The target is a bacterial nuclease.

Target sequence: MTLKNTYIYNAFVHKVVDGDTFDVTIDLGFSVTSFQRIRLYGIDAYETSLRRGTTPEEKEKGLAAKHLLQERLEGKNVVLETIQDKQGKYGRYLANVYIDGESVADILTKHAFVKQ

Starting nanobody, numbered sequentially along its chain: QVQLQESGGGLVQAGGSLRLSCAASGRTDSINIMGWFRQAPGKEREFVTAIFLSNGYANYADSVKGRFTISRDNAKNTAYLQMNSLKPEDTAVYYCAGLRFGVVYSSSGYDYWGQGTQVTVSS

Modelled complex:
Amino acid sequence: MTLKNTYIYNAFVHKVVDGDTFDVTIDLGFSVTSFQRIRLYGIDAYETSLRRGTTPEEKEKGLAAKHLLQERLEGKNVVLETIQDKQGKYGRYLANVYIDGESVADILTKHAFVKQ
Amino acid sequence: QVQLQESGGGLVQAGGSLRLSCAASGRTDSINIMGWFRQAPGKEREFVTAIFLSNGYANYADSVKGRFTISRDNAKNTAYLQMNSLKPEDTAVYYCAGLRFGVVYSSSGYDYWGQGTQVTVSS
Repeated sequence: MTLKNTYIYNAFVHKVVDGDTFDVTIDLGFSVTSFQRIRLYGIDAYETSLRRGTTPEEKEKGLAAKHLLQERLEGKNVVLETIQDKQGKYGRYLANVYIDGESVADILTKHAFVKQ
Repeated sequence: QVQLQESGGGLVQAGGSLRLSCAASGRTDSINIMGWFRQAPGKEREFVTAIFLSNGYANYADSVKGRFTISRDNAKNTAYLQMNSLKPEDTAVYYCAGLRFGVVYSSSGYDYWGQGTQVTVSS
């Protein structure tokens, strides 16, 4: 009998890189731990620097999103549900992310920290 | 490119101490974890310890817990390994390694390696 893969993992957040990207250690079982960069699936947070046409107002929103995620995620355990379970072209894995049962994407959306 | 250079190895009596350094140069902003591995003659290279550069968290192999301490100085791009209460079993070539992403405890996943420094613990 072959079980269906679920692609759901416990992980520990080491660093929030910006408003949709963070670095984690992922518990893969069998005493295997993997350090990876995660991008939140399905959202596009504001940039944290002035580049690619980012306005000062958009940068401020990006820094606020980064700060909120630092307060909520850094040093905390999260649940990852990876999308396609492969690294994207920027060297990051896409995932839905949950802290204490709450979707991180929803937290950002509630605070209007995502681009429409 | 990243270059890693170990220093501080040598000969020490059992019960003694040594402090190893690993200096990183080049494009060091891509390294997220600095680790130490060791290899005794006739044995496989084994994990000793690693430090997460962003927050200073560290992991240790069971055989060195309580005796070895890893630390880092991000301004100098340098990791340190303080080795106390050394035993003859600690005799090995010690390698510094840098990891971008991947499995933390496996040498096969590390991206950058130093040339190694010999540590010899005499009884």

All structures and binding outcomes described here are computed predictions, not measurements.

What does Phe101Arg do in the nanobody's CDR3, where the phenylalanine lies against the target's Phe35, Gln36 and Arg37? The replacement is predicted to impair binding, so the starting design remains the parent, the best design so far on which each step builds. The variant has no reliable pose. Losing the ring probably costs packing, and a positive charge may be unwelcome beside Arg37.

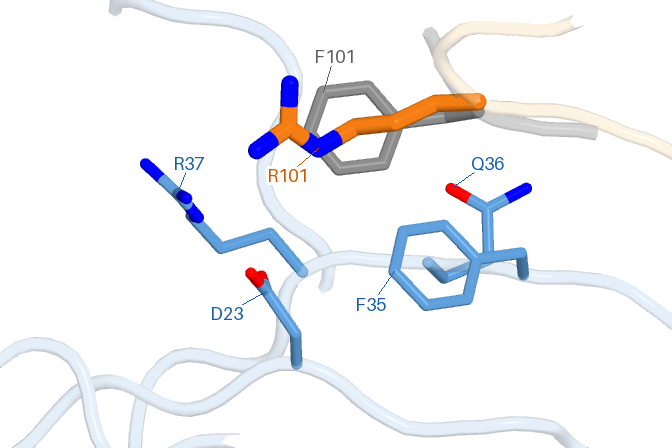
Phe101Arg with target Asp23, Phe35, Gln36 and Arg37, showing the old side chain in gray, the new one in orange and target residues in blue. The close-ups each come from a single predicted structure, whose polar contacts are dashed; only those that persist from model to model count as bonds in the text.

Next door, binder Gly102 forms a backbone hydrogen bond with the backbone of target Phe35, so how does Gly102Asp fare? It comes out behind the parent in the prediction and cannot be placed with confidence. Where main chains approach this closely, there may be little room for a side chain.

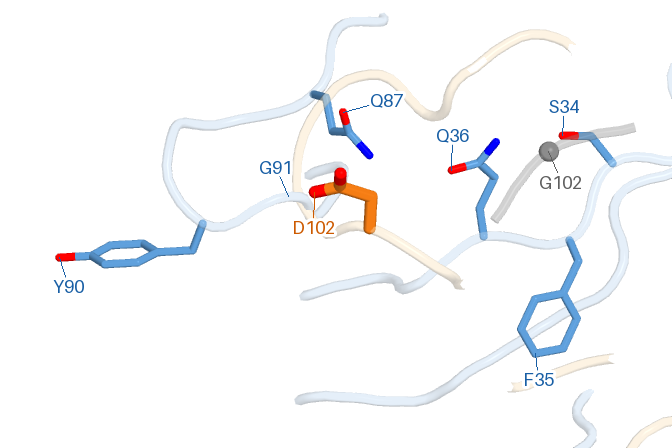
Gly102Asp laid onto the parent's pose, near target Ser34, Phe35, Gln36 and Tyr90.

What about Gly102Trp, which puts a large, uncharged ring at that same link to target Phe35? This variant is also predicted to bind more weakly, and its position is uncertain. Since two very different side chains both lose to glycine, its small size or backbone freedom is likely what suits this spot.

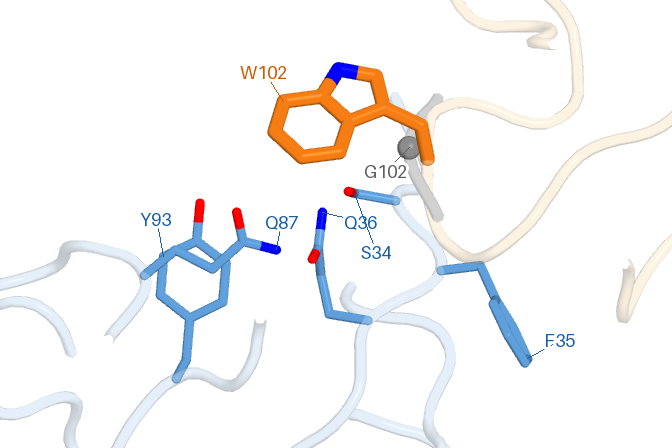
Gly102Trp laid onto the parent's pose, near target Ser34, Phe35, Gln36 and Tyr93.

How does Val103Asn affect a binder position that rests on the target's Val32? The prediction puts it behind the parent, with no dependable picture of its contacts. Asparagine is close to valine in size but polar, so it plausibly makes a poorer partner for a hydrocarbon side chain.

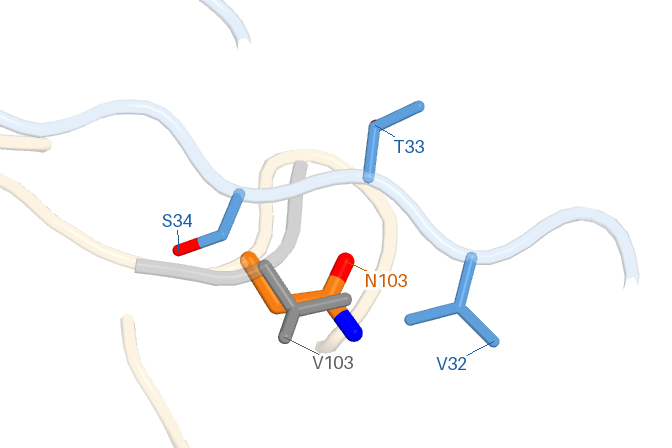
Val103Asn beside target Val32, Thr33 and Ser34.

In CDR1, Ile33 leans on target Phe35, so what follows from Ile33Phe? Binding is predicted to be weaker, and isoleucine stays. No trustworthy pose emerges. Aromatic rings can pack well together, but only with suitable spacing and angles, which this position may not allow.

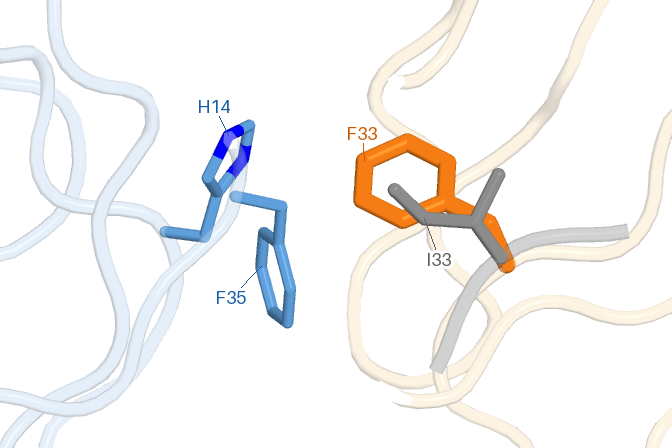
Ile33Phe with target His14 and Phe35.

What happens with Ser54Arg in CDR2, where the serine touches target Lys15? It is predicted to impair binding and is dropped. The modelled complex is too uncertain to read, though bringing a long, positive side chain up to a lysine could cause crowding or repulsion.

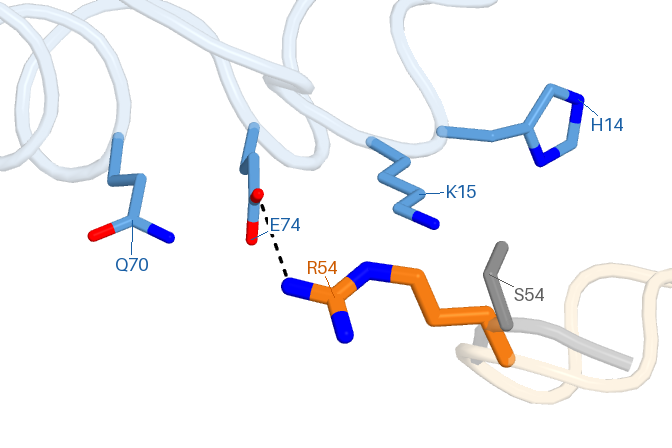
Ser54Arg with target His14, Lys15, Gln70 and Glu74.

Binder Val104 is hydrogen-bonded to target Thr33, backbone to backbone, so what difference does Val104Ile make? It comes out far ahead in the prediction and becomes the parent. Ile104 keeps the hydrogen bond and also lies against the target's Thr25 and Phe35. Like valine, isoleucine branches near the backbone and suits an extended strand. Its extra carbon probably fills space against the target without disturbing the pairing of the chains.

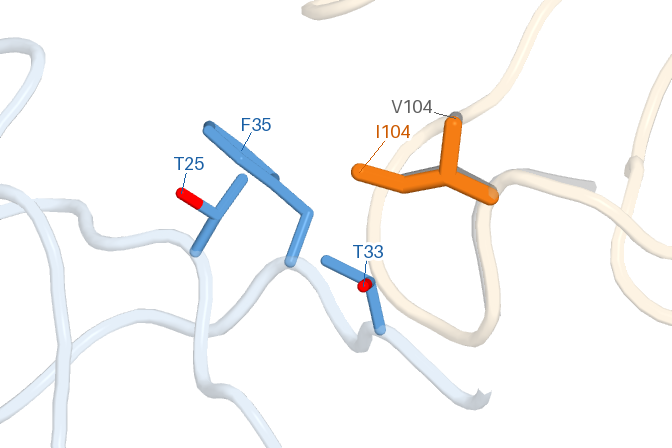
Val104Ile with target Thr25, Thr33 and Phe35.

What is the effect of Asn55Asp on a CDR2 residue that hydrogen-bonds to target His14? The variant is predicted to bind more tightly, and Asp55 is carried forward with Ile104. The aspartate retains the bond and now also packs against the histidine. It has nearly the shape of asparagine, and its negative charge may make it a better partner for a ring that can donate a hydrogen bond and sometimes carries a positive charge.

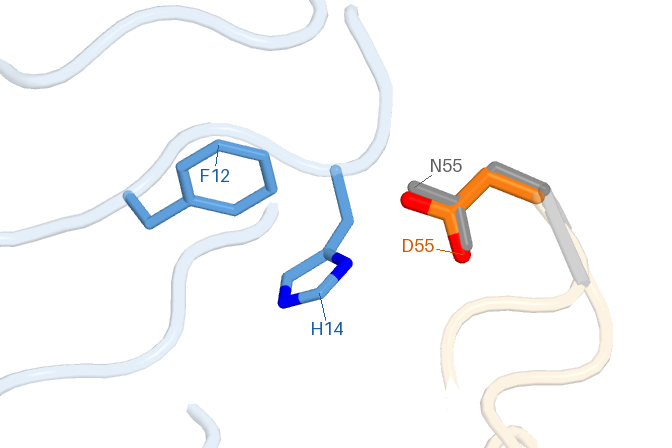
Asn55Asp beside target Phe12 and His14.

With Asp55 now its neighbor, how does the binder's contact with target Lys15 respond to Ser54Arg? This step lands far behind the parent in the prediction. Again the nanobody cannot be positioned reliably. Bulk or charge near the lysine remains a possible cause, and the adjacent aspartate does not appear to compensate.

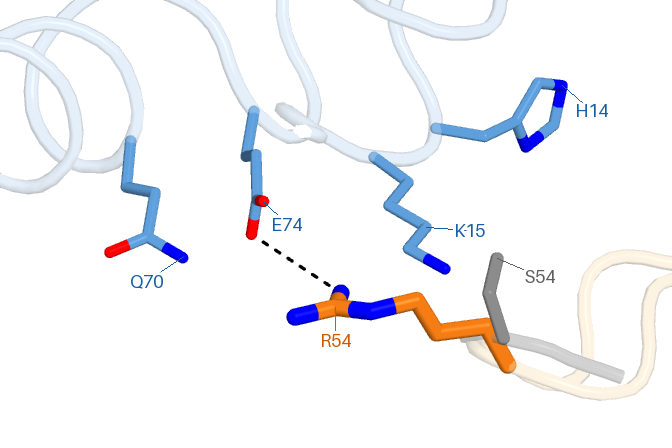
Ser54Arg among target His14, Lys15, Gln70 and Glu74.

What does Ile33Pro do where the binder's isoleucine meets target Phe35? Predicted binding is about the same, and the parent is kept. Pro33 still sits against that ring, while binder Ile104 regains a contact with target Thr25 that is missing from the current parent's model. Proline's compact, nonpolar ring seems an adequate stand-in in this setting.

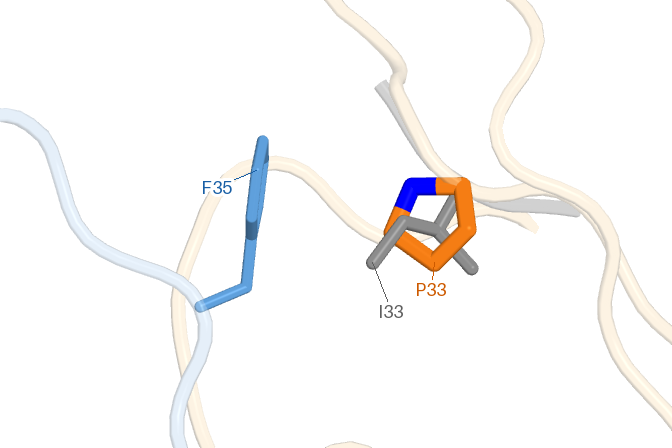
Ile33Pro next to target Phe35.

Binder Asp55 both touches and hydrogen-bonds to target His14, so what comes of Asp55Ile? The replacement is predicted to impair binding severely, and no convincing pose is found. Isoleucine's side chain cannot form hydrogen bonds, as those of asparagine and aspartate can. Together, the three residues suggest that His14 wants a polar partner here.

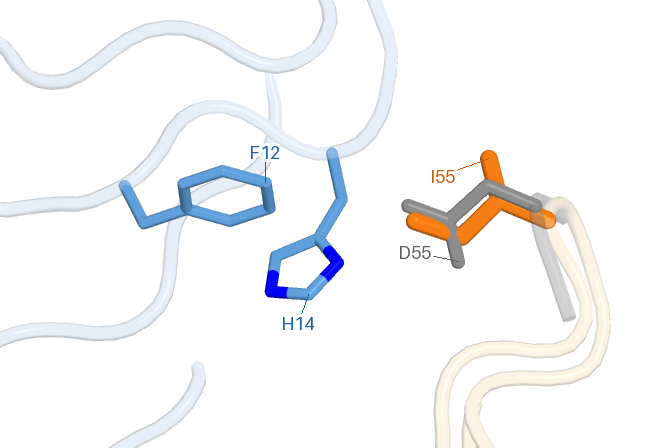
Asp55Ile with target Phe12 and His14.

How does Tyr105Phe fare, removing the hydroxyl from a CDR3 ring that rests on target Thr33? It comes out roughly level in the prediction and is not adopted. Phe105 makes the same contact, which suggests that the ring does the packing and the hydroxyl adds little.

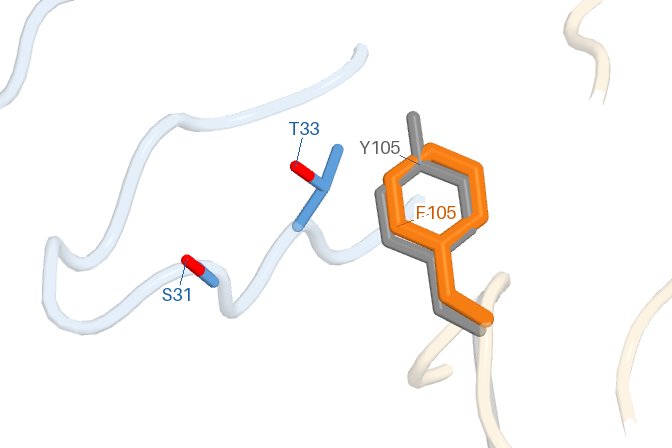
Tyr105Phe with target Ser31 and Thr33.

What about Ile104Met, given that the binder's isoleucine pairs with the backbone of target Thr33 and presses against target Phe35? The variant is predicted to bind more weakly than the parent. Met104 only grazes the target's Thr25 and Thr33, and both the hydrogen bond and the Phe35 contact are gone. A flexible, unbranched chain probably supports the strand pairing less well, even though it is hydrophobic.

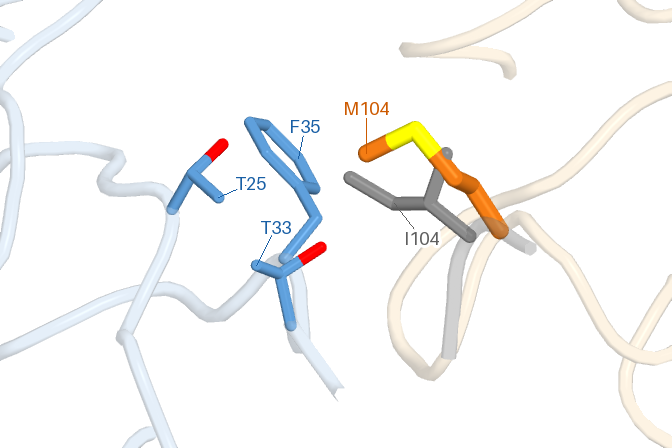
Ile104Met with target Thr25, Thr33 and Phe35.

What happens when Tyr105Leu exchanges the binder's ring on target Thr33 for a branched aliphatic group? The design falls behind in the prediction, so tyrosine remains. Leu105 loses Thr33 and merely brushes target Ser31. Since phenylalanine is tolerated, the reach and flat face of a ring seem to matter more than hydrophobicity alone.

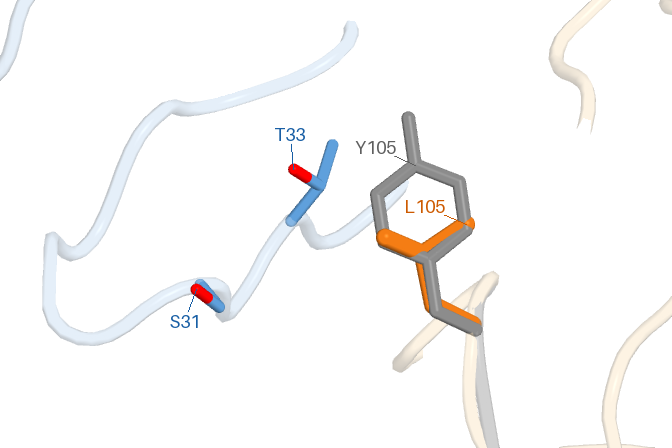
Tyr105Leu beside target Ser31 and Thr33.

In CDR1, Asn32 also lies against target Phe35, so how does Asn32Ile turn out? It is predicted to bind far more weakly and is discarded. With no reliable pose, contacts cannot explain the loss. One possibility is that asparagine supports a loop shape that isoleucine adopts poorly.

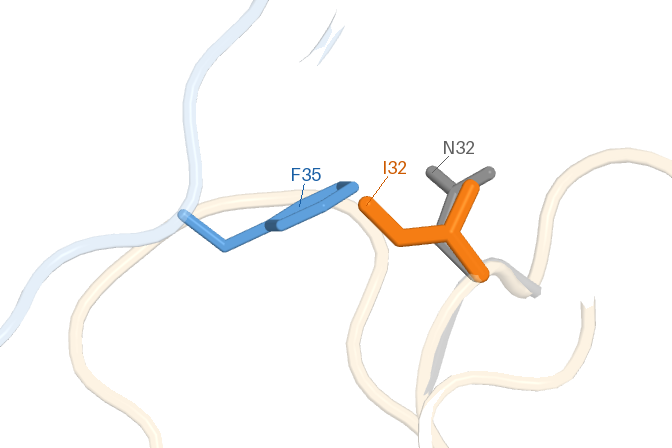
Asn32Ile laid onto the parent's pose, next to target Phe35.

What does Phe52Val do in CDR2, where the ring spans the target's His14, Thr25 and Phe35? It is predicted to improve binding, and Val52 joins Asp55 and Ile104 in the parent. Valine still meets His14 and Phe35 but no longer reaches Thr25, so the contacts alone do not account for the gain. Perhaps the smaller side chain lets the surrounding residues settle more comfortably.

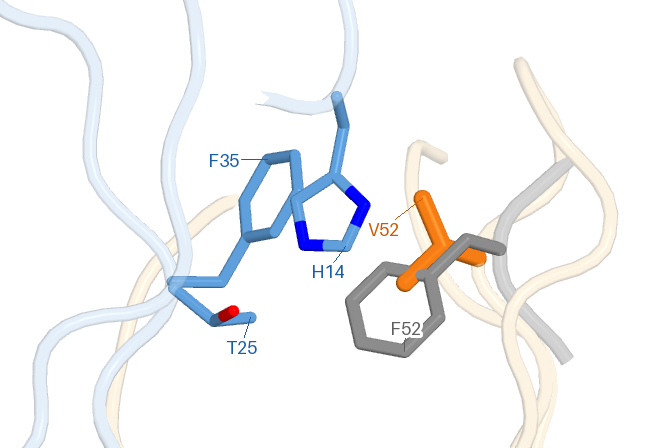
Phe52Val with target His14, Thr25 and Phe35.

How does Phe101Tyr affect the binder ring that covers target Phe35, Gln36 and Arg37? The prediction is essentially unchanged, and phenylalanine stays. Tyr101 preserves those contacts and adds a hydrogen bond to Arg37. That bond may only repay the cost of taking polar groups away from water. Set beside the arginine replacement, this step points to the aromatic ring as the useful feature.

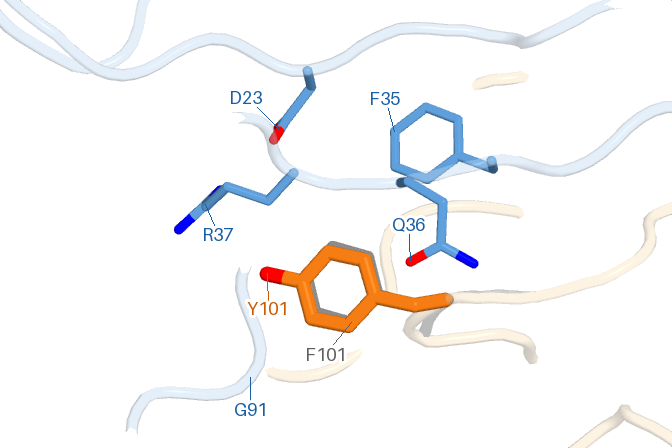
Phe101Tyr with target Asp23, Phe35, Gln36, Arg37 and Gly91.

Now that the parent carries Val52, what does Ile33Pro do at the isoleucine's contact with target Phe35? This time it comes out behind in the prediction. Pro33 still touches Phe35, so the contacts offer no explanation. Binder positions 33 and 52 share that ring, and shrinking one may be harder to tolerate once the other is small.

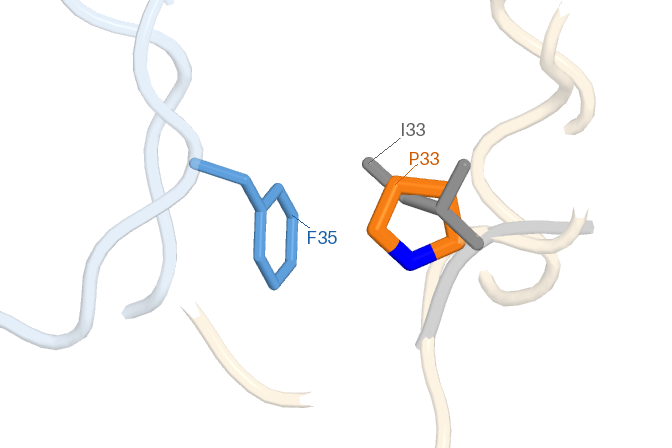
Ile33Pro beside target Phe35.

On this same parent, where the binder's serine still adjoins target Lys15, how does Ser54Arg fare? It is predicted to impair binding and is not kept. Here the contacts can be read: Arg54 lies along Lys15 and forms a salt bridge with target Glu74. That attraction apparently fails to offset the cost of confining a long, positive side chain beside the lysine.

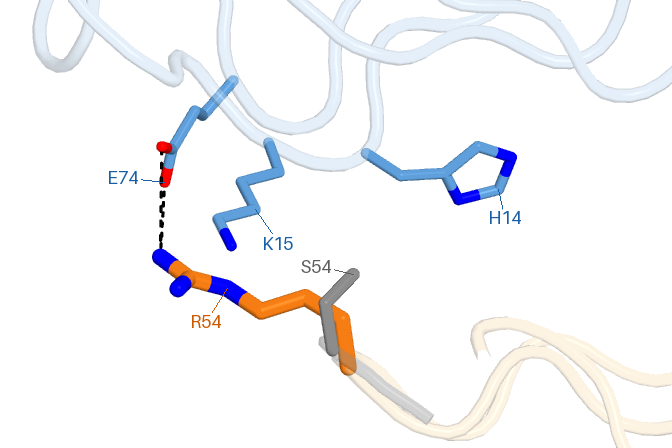
Ser54Arg with target His14, Lys15 and Glu74.

The best design overall is Phe52Val/Asn55Asp/Val104Ile. It comes out far ahead of the starting nanobody in the prediction, and its interface is modelled with moderate confidence.

Final sequence: QVQLQESGGGLVQAGGSLRLSCAASGRTDSINIMGWFRQAPGKEREFVTAIVLSDGYANYADSVKGRFTISRDNAKNTAYLQMNSLKPEDTAVYYCAGLRFGVIYSSSGYDYWGQGTQVTVSS

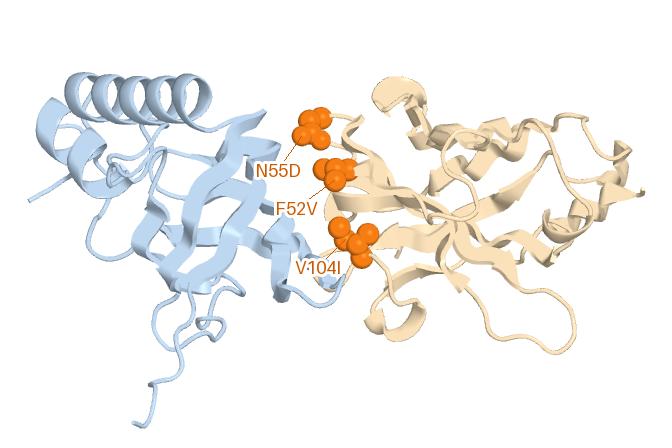
The whole final complex, with the target in pale blue, the binder in pale orange and side chains that differ from the start as orange spheres.

Against this target, the predictions favor a binder that pairs its CDR3 backbone with the strand at target Thr33 and Phe35 and surrounds Phe35 with side chains from all three CDRs. In CDR3, that means an aromatic ring at 101, glycine at 102, nonpolar valine at 103, isoleucine at 104 and another aromatic ring at 105. In CDR2, they favor compact valine at 52, small serine at 54 beside target Lys15, and a hydrogen-bonding residue at 55, preferably aspartate, for target His14. In CDR1, they support keeping Asn32 and Ile33.

The predictions argue against arginine at binder positions 54 and 101, an added side chain at 102, asparagine at 103, and isoleucine at 32 or 55. They also disfavor nonpolar residues of unsuitable shape: methionine at 104, leucine at 105, and phenylalanine at 33, as well as proline there once Val52 is present. Close fit appears to count for more than an added hydrogen bond or salt bridge, neither of which brings a predicted gain in these steps.